# Fitting an antibody to a cupredoxin-like domain

The surface covered by this antibody Fv spans strands and loops of an EfeO-type cupredoxin-like domain-containing protein from Pseudomonadota. It is rich in glutamates, interspersed with aromatic, basic and other side chains.

Target: MLMLFLIATDVVAQTPEFEIEIREHLFYPSELRIPAGQKIKLIIRNLDATPEEFESYELNREKVIVGNSQGIVFIGPLKAGEYPFFGEFNPKTAQGKVIVE

Starting antibody: VH: EVQLLESGGGLVQPGGSLRLSCAASGFTFSDYIMSWVRQAPGKGLEWVSSIGKDGSKTYYADSVKGRFTISRDNSKNTLYLQMNSLRAEDTAVYYCARGERRGGRPTSALDVWGQGTTVTVSS VL: QAVLTQPASLSASPGASASLTCTLRSGINVAGSTIYWYQQKPGSPPQYLLRYTREDYKQQGSGVPSRFSGSKDASANAGILLISGLQSEDEADYYCMILHGGDQVFGGGTKLTVL

This is the structural model for those sequences.
Amino acid sequence: MLMLFLIATDVVAQTPEFEIEIREHLFYPSELRIPAGQKIKLIIRNLDATPEEFESYELNREKVIVGNSQGIVFIGPLKAGEYPFFGEFNPKTAQGKVIVE
Amino acid sequence: EVQLLESGGGLVQPGGSLRLSCAASGFTFSDYIMSWVRQAPGKGLEWVSSIGKDGSKTYYADSVKGRFTISRDNSKNTLYLQMNSLRAEDTAVYYCARGERRGGRPTSALDVWGQGTTVTVSS
Amino acid sequence: QAVLTQPASLSASPGASASLTCTLRSGINVAGSTIYWYQQKPGSPPQYLLRYTREDYKQQGSGVPSRFSGSKDASANAGILLISGLQSEDEADYYCMILHGGDQVFGGGTKLTVL
Repeated sequence: MLMLFLIATDVVAQTPEFEIEIREHLFYPSELRIPAGQKIKLIIRNLDATPEEFESYELNREKVIVGNSQGIVFIGPLKAGEYPFFGEFNPKTAQGKVIVE
Repeated sequence: EVQLLESGGGLVQPGGSLRLSCAASGFTFSDYIMSWVRQAPGKGLEWVSSIGKDGSKTYYADSVKGRFTISRDNSKNTLYLQMNSLRAEDTAVYYCARGERRGGRPTSALDVWGQGTTVTVSS
Repeated sequence: QAVLTQPASLSASPGASASLTCTLRSGINVAGSTIYWYQQKPGSPPQYLLRYTREDYKQQGSGVPSRFSGSKDASANAGILLISGLQSEDEADYYCMILHGGDQVFGGGTKLTVL
């Protein structure tokens, strides 16, 4: 079984950065692991030509990301747990979760 | 018919406490995100707090963090707001509001509102 | 600076149209936000009207007449609520809302008078 590890950016001092890509109406990675108790800068790159809305009720966030662009979403500090997210414009395929540990 | 009914408002001294309740009926309460929104006399709407479906995730406006606690009891179809260390600026009508669902998913819209319960913080 | 700014009042005649603006603070692009609209009549709780994200992604609240519609004015960085064919019962306060940084942030509201 191939296990994909999230590669965190080197910017971890004050506001760690994590990336999610959207392509073919899917999130990559679909499971994102982040530390508890910290503010997190989430960079969402939309590689599709069509817009997508990153949406999570458990994170209490929603943001439209125009096609072929990126958006920044700040999350946390969060308690440990799982926080599902999805693409509101393609909810059957664009699914994922943030795992806070 | 979908209904939300708030109770527990009243007159309280600064520094005091109140517990608000919101009784829900006519829908499956545990499927819905719930919120408290307040309105000071002659003023606009101010979001206070929200709670996820199972009660495990809670959110608060900065103005109430550390003083207010939202909770729910899904077996009793009831939403709560515990308000401690009350201040004059907490004087408002407090509304219970239901998060909308579309296509089996929650939205950020508040589609059903109660009639509100009045909290007055005055010496 | 307030996150959302609405004019305090607006007057319009029966049968006319009213355009209610909801301007987002500099640094928050309206293109990235869904704008939620609520109506509140005197002595009553608010009622959900509609949301607008894009023309191909918008939603009318249950039972809300089609003469209420949403849009955006990108050059003004604003959400717009249009009420056409104004009726006397449309006299109310109107609030916009966005989800910003995890907060449900309301505008200050616009009192619409129909006269």

All structures and outcomes here came from computer predictions, and none was measured experimentally. Antibody residues carry H: (heavy) or L: (light), target residues have no prefix, and numbering is sequential along each chain.

## 1. H:Tyr59Met

In CDR-H2, H:Tyr59 hydrogen-bonded to the Glu58 backbone and rested against Asn60. With methionine there, the variant ranked lower than the start and was dropped. It could not be placed reliably on the target, perhaps because methionine offers neither the hydroxyl nor the flat ring.

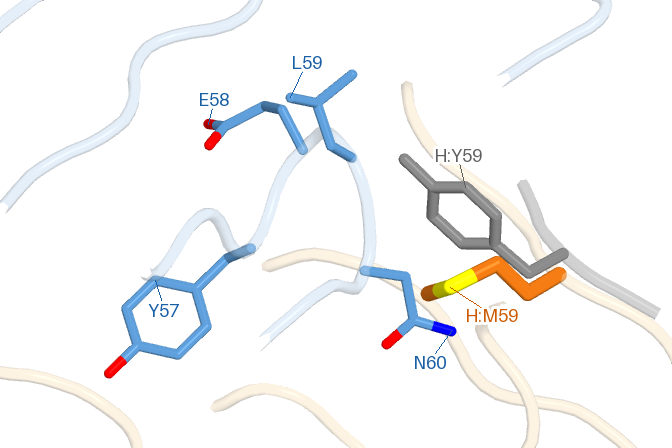
H:Tyr59Met, with the old side chain gray, the new one orange, and target residues Tyr57 to Asn60 blue. Here and below, any dashes link polar atoms that lie close in one sampled model; the text follows the consensus of the predictions, so the two can differ.

## 2. H:Pro106Asp and H:Thr107Ser

In CDR-H3, H:Pro106 lay against target Tyr57 and formed a backbone hydrogen bond with it, while H:Thr107 only grazed that residue. Replacing both was predicted to be harmful, so the start was retained. The modelled placement was uncertain. Nearby glutamates may have repelled the aspartate, but neither mutation was tested alone.

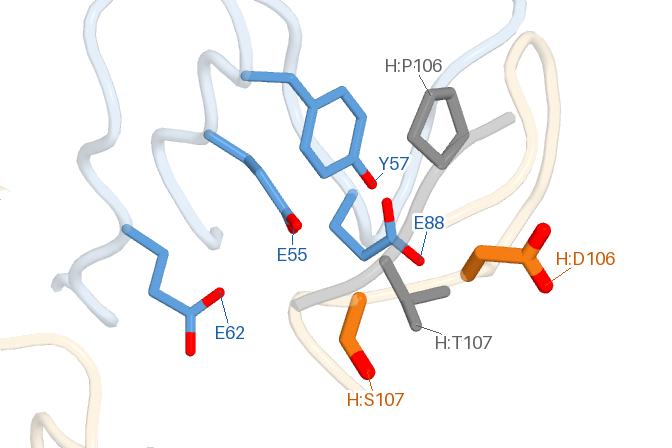
H:Pro106Asp and H:Thr107Ser laid onto the earlier pose, beside Glu55, Tyr57, Glu62 and Glu88.

## 3. L:Gln104Arg

L:Gln104 in CDR-L3 had no consistent contact with the target. The arginine variant scored above the start and became the best design so far. Its faint contact with Asn60 explains little, although a positive charge may suit this acidic surface.

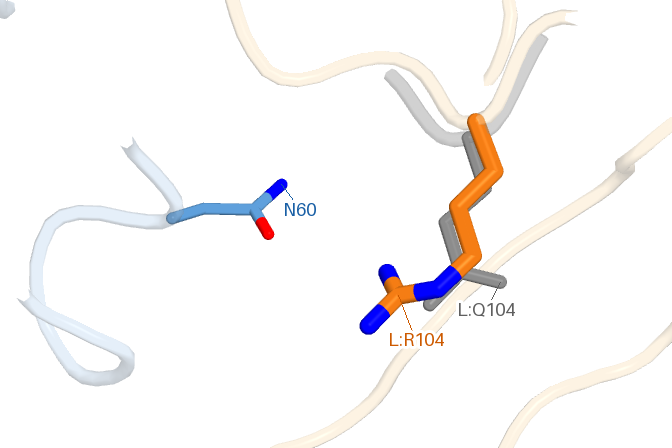
L:Gln104Arg beside Asn60.

## 4. L:Leu99Phe

Also in CDR-L3, L:Leu99 sat against Asn60, Arg61 and Glu62. Phenylalanine ranked about level and was not kept. The ring covered the same residues, suggesting that extra bulk added little. Among shifts elsewhere, CDR-H2 gained contacts with target Tyr57 but lost its salt bridge to Glu58.

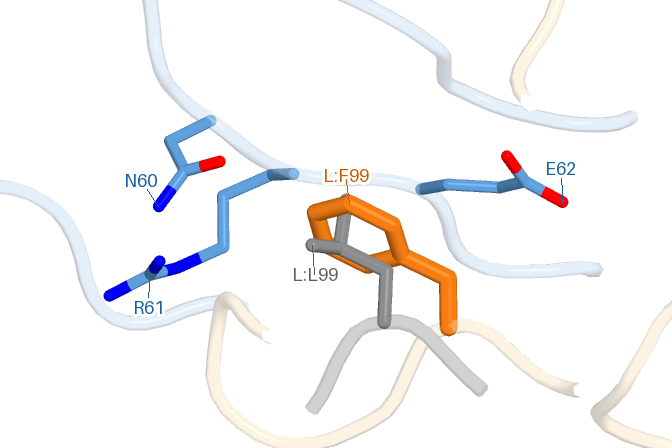
L:Leu99Phe with Asn60, Arg61 and Glu62.

## 5. H:Lys53Tyr and L:Gly102Tyr

Tyrosines replaced H:Lys53 in CDR-H2, which brushed target Tyr57, and L:Gly102 in CDR-L3, whose backbone hydrogen-bonded to Asn60. The variant scored far below the best design so far and was discarded. No dependable model of the complex emerged. A ring in place of glycine could have crowded the backbone's approach to Asn60, though the heavy-chain mutation may also be responsible.

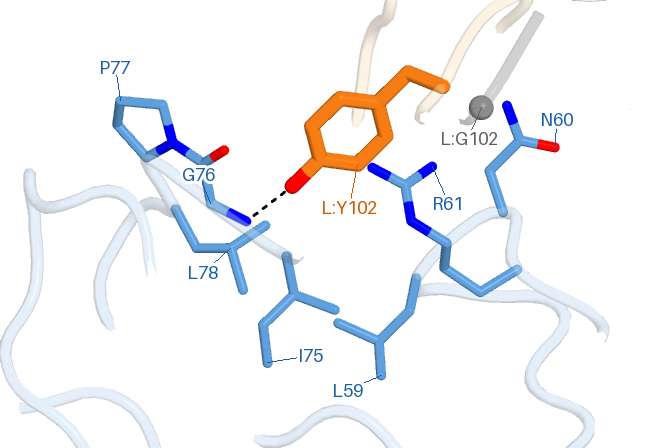
L:Gly102Tyr with Leu59 to Arg61 and Ile75 to Leu78.

## 6. H:Lys57Asn

H:Lys57 in CDR-H2 leaned on Glu58 and Tyr83, forming a salt bridge with the glutamate. Asparagine was predicted to be harmless, without benefit, and lysine stayed. The shorter side chain scarcely reached either partner, suggesting that the salt bridge was dispensable. Meanwhile, L:Tyr57 traded its Glu88 contacts for a hydrogen bond to the Phe89 backbone.

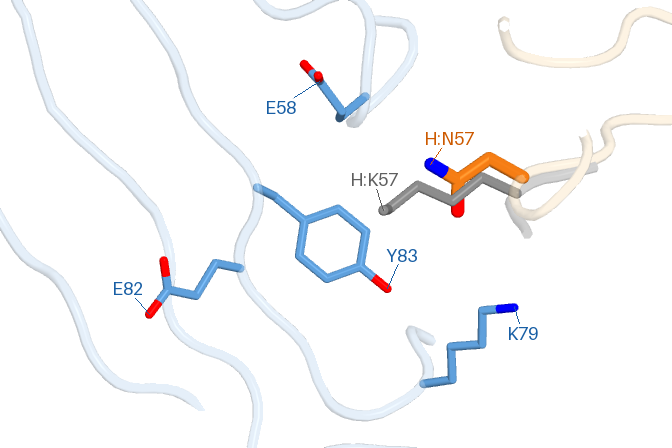
H:Lys57Asn with Glu58, Lys79, Glu82 and Tyr83.

## 7. H:Lys57Gly

Glycine removed the same lysine side chain from Glu58 and Tyr83 altogether. The ranking hardly moved, and lysine again remained. The glycine backbone hydrogen-bonded to target Tyr57, while H:Pro106 lost its packing there. Like asparagine, glycine implied that this position needed neither length nor charge.

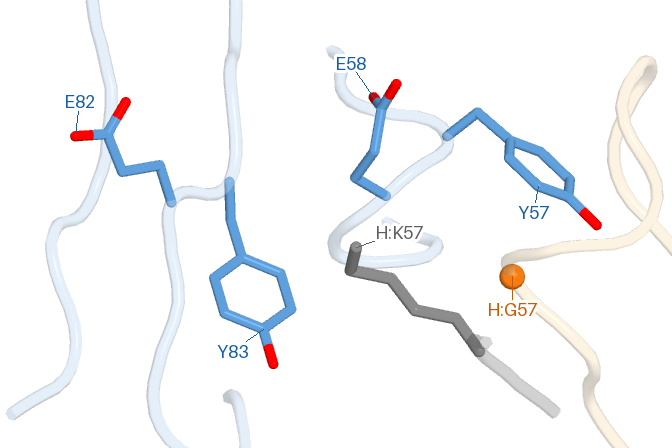
H:Lys57Gly with target Tyr57, Glu58, Glu82 and Tyr83.

## 8. L:Ser33Tyr

L:Ser33 in CDR-L1 made no lasting target contact. Tyrosine was predicted to be helpful and was carried forward. It lightly touched Lys63 and Val64, possibly extending the interface beside the backbone hydrogen bond between L:Gly32 and Val64.

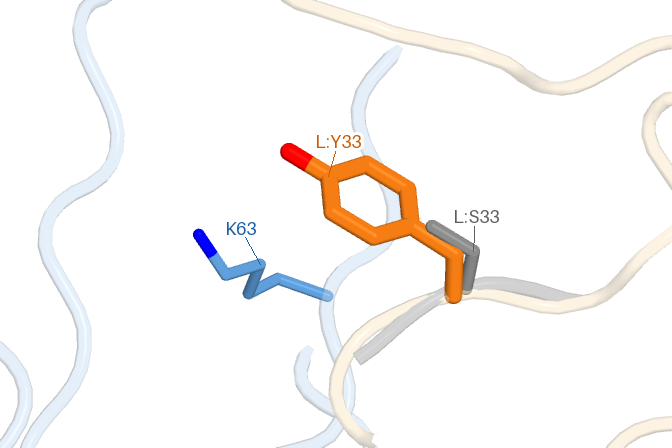
L:Ser33Tyr beside Lys63.

## 9. L:Gly101Asp

In CDR-L3, L:Gly101 just reached Arg61. With aspartate, the variant ranked higher and became the best design so far. The new residue skimmed Arg61 and Phe74. Attraction to the arginine is plausible, but no salt bridge appeared, leaving the cause unclear.

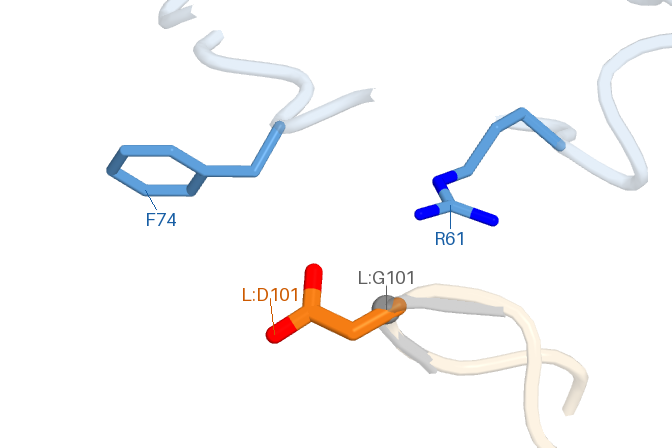
L:Gly101Asp with Arg61 and Phe74.

## 10. L:Thr53Ala and L:Arg54Thr

In CDR-L2, L:Thr53 grazed Val64 and Phe89, while L:Arg54 lay against Pro51 and Phe89. The double mutation scored above the best design so far and was adopted.

L:Ala53 settled against Phe89, and L:Thr54 kept only slight contact with Pro51. L:Tyr33 exchanged packing on Lys63 for a hydrogen bond. Glu88 switched its salt bridge from H:Arg105 to framework residue L:Arg51 and lost its hydrogen bond with L:Tyr57. Smaller side chains may have let the loop fit Phe89 better, but neither mutation can be credited alone.

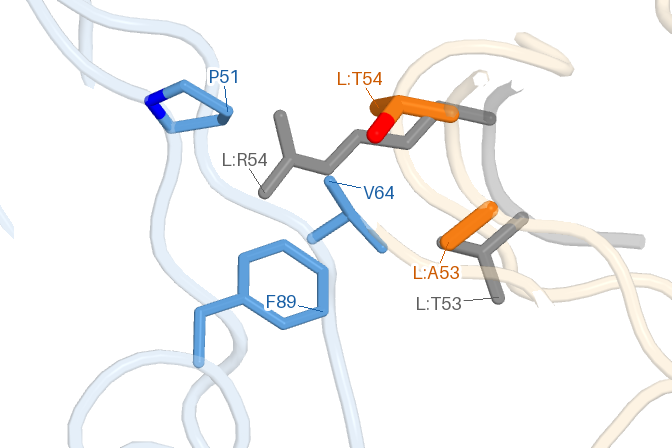
L:Thr53Ala and L:Arg54Thr with Pro51, Val64 and Phe89.

## 11. H:Gly52Tyr

H:Gly52 in CDR-H2 made glancing contact with target Tyr57. Tyrosine scored about the same and was left out. Its ring packed against that residue, but the salt bridge between L:Arg51 and Glu88 disappeared, perhaps offsetting the gain.

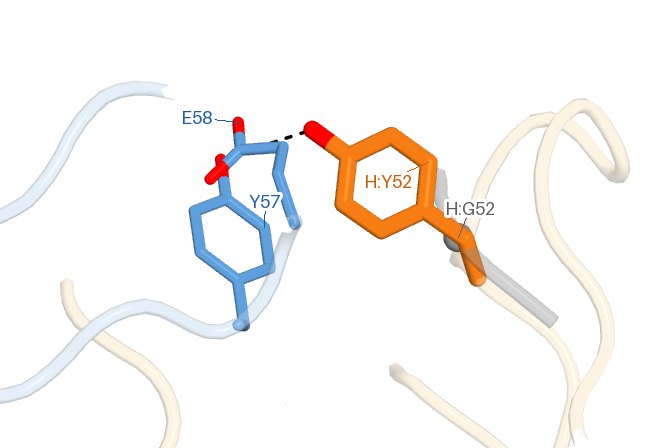
H:Gly52Tyr with target Tyr57 and Glu58.

## 12. L:Tyr57Phe

By now, L:Tyr57 in CDR-L2 rested on Pro51 and Phe89. Removing its hydroxyl was predicted to be harmless but no improvement, so tyrosine stayed. Phenylalanine retained the packing on Phe89, though not on Pro51, suggesting that the hydroxyl contributed little.

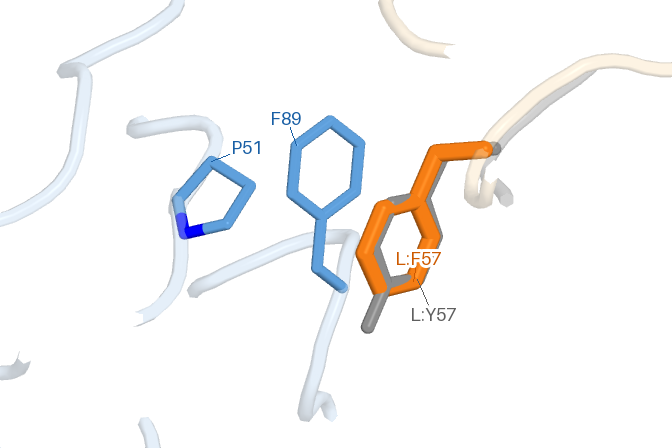
L:Tyr57Phe with Pro51 and Phe89.

## 13. L:Leu99Ile

L:Leu99 still spanned Asn60, Arg61 and Glu62. Its isomer isoleucine ranked higher and joined the best design so far. Packing narrowed to Glu62, so added contact cannot explain the result. Since phenylalanine had made no difference, branching near the backbone may have mattered more than size.

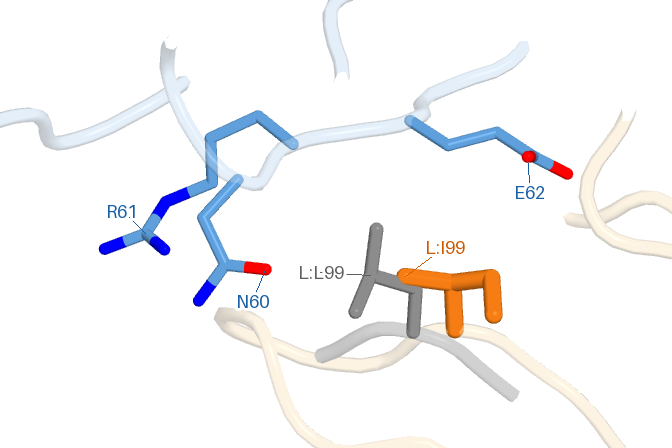
L:Leu99Ile with Asn60, Arg61 and Glu62.

## 14. H:Ser108Tyr

H:Ser108 in CDR-H3 hydrogen-bonded to Glu62. A tyrosine there left the ranking essentially unchanged and was not adopted. It packed against target Glu55, Tyr57, Arg61 and Glu62 and hydrogen-bonded to the backbones of Ser56 and Arg61. Losing the Glu62 bond and covering charged groups may have cancelled the benefit.

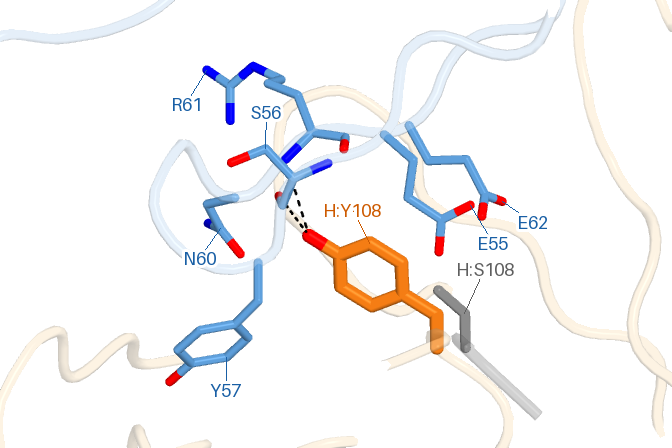
H:Ser108Tyr with Glu55 to Tyr57 and Asn60 to Glu62.

## 15. H:Pro106Leu

At this stage, H:Pro106 only brushed Glu55, Phe86 and Glu88. The leucine variant scored on a par with the best design so far and was set aside. Leucine lightly touched Glu55 and Phe86, and H:Arg105 regained its salt bridge to Glu88. Proline itself therefore seemed unnecessary in this setting.

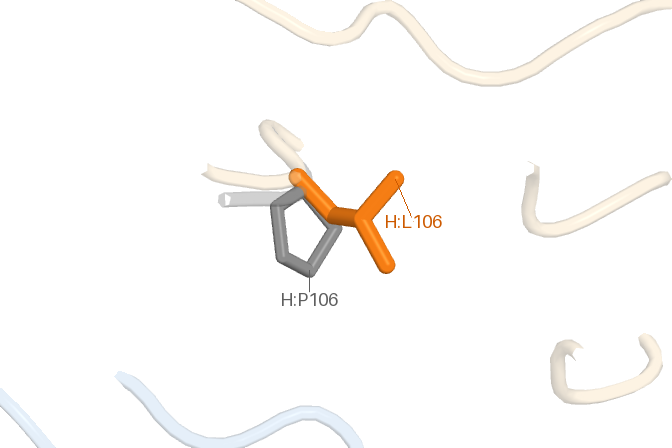
H:Pro106Leu, with no target residue close enough to draw.

## The best design and what the target favors

The overall best design ranked far higher than the start. It combined L:Ser33Tyr, L:Thr53Ala, L:Arg54Thr, L:Leu99Ile, L:Gly101Asp and L:Gln104Arg, and its interface was predicted with confidence.

Final antibody: VH: EVQLLESGGGLVQPGGSLRLSCAASGFTFSDYIMSWVRQAPGKGLEWVSSIGKDGSKTYYADSVKGRFTISRDNSKNTLYLQMNSLRAEDTAVYYCARGERRGGRPTSALDVWGQGTTVTVSS VL: QAVLTQPASLSASPGASASLTCTLRSGINVAGYTIYWYQQKPGSPPQYLLRYATEDYKQQGSGVPSRFSGSKDASANAGILLISGLQSEDEADYYCMIIHDGDRVFGGGTKLTVL

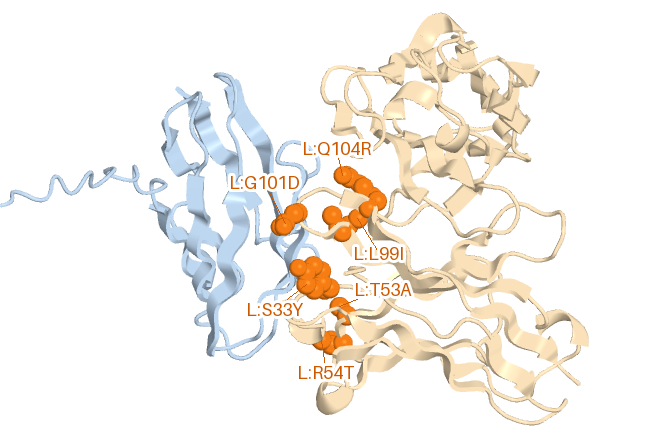
The final complex, with the target pale blue, the antibody pale orange, and side chains that differ from the start as orange spheres.

The predictions favor a binder that meets the Asn60 to Val64 strand with hydrogen bonds: hydroxyls at H:Ser108 and L:Tyr36 for Glu62, L:Arg104 and the L:Gly102 backbone for Asn60, and the L:Gly32 backbone for Val64. Along this strand they also prefer branched L:Ile99, aromatic L:Tyr33 and acidic L:Asp101.

On the neighboring loops, the models favor H:Tyr59 bonding to the backbone of target Tyr57 and Glu58, with hydrophobic H:Ile33 against the Tyr57 ring and H:Arg105 across Phe86 and Pro91. Around Phe89, they favor an aromatic ring at L:57 and the small pair L:Ala53 and L:Thr54.

Extra bulk at H:52, H:108 or L:99 brought no predicted gain, and the charge at H:57 appeared optional. The predictions argue against methionine at H:59, the H:Asp106 and H:Ser107 pair, and especially the combination of tyrosines at H:53 and L:102.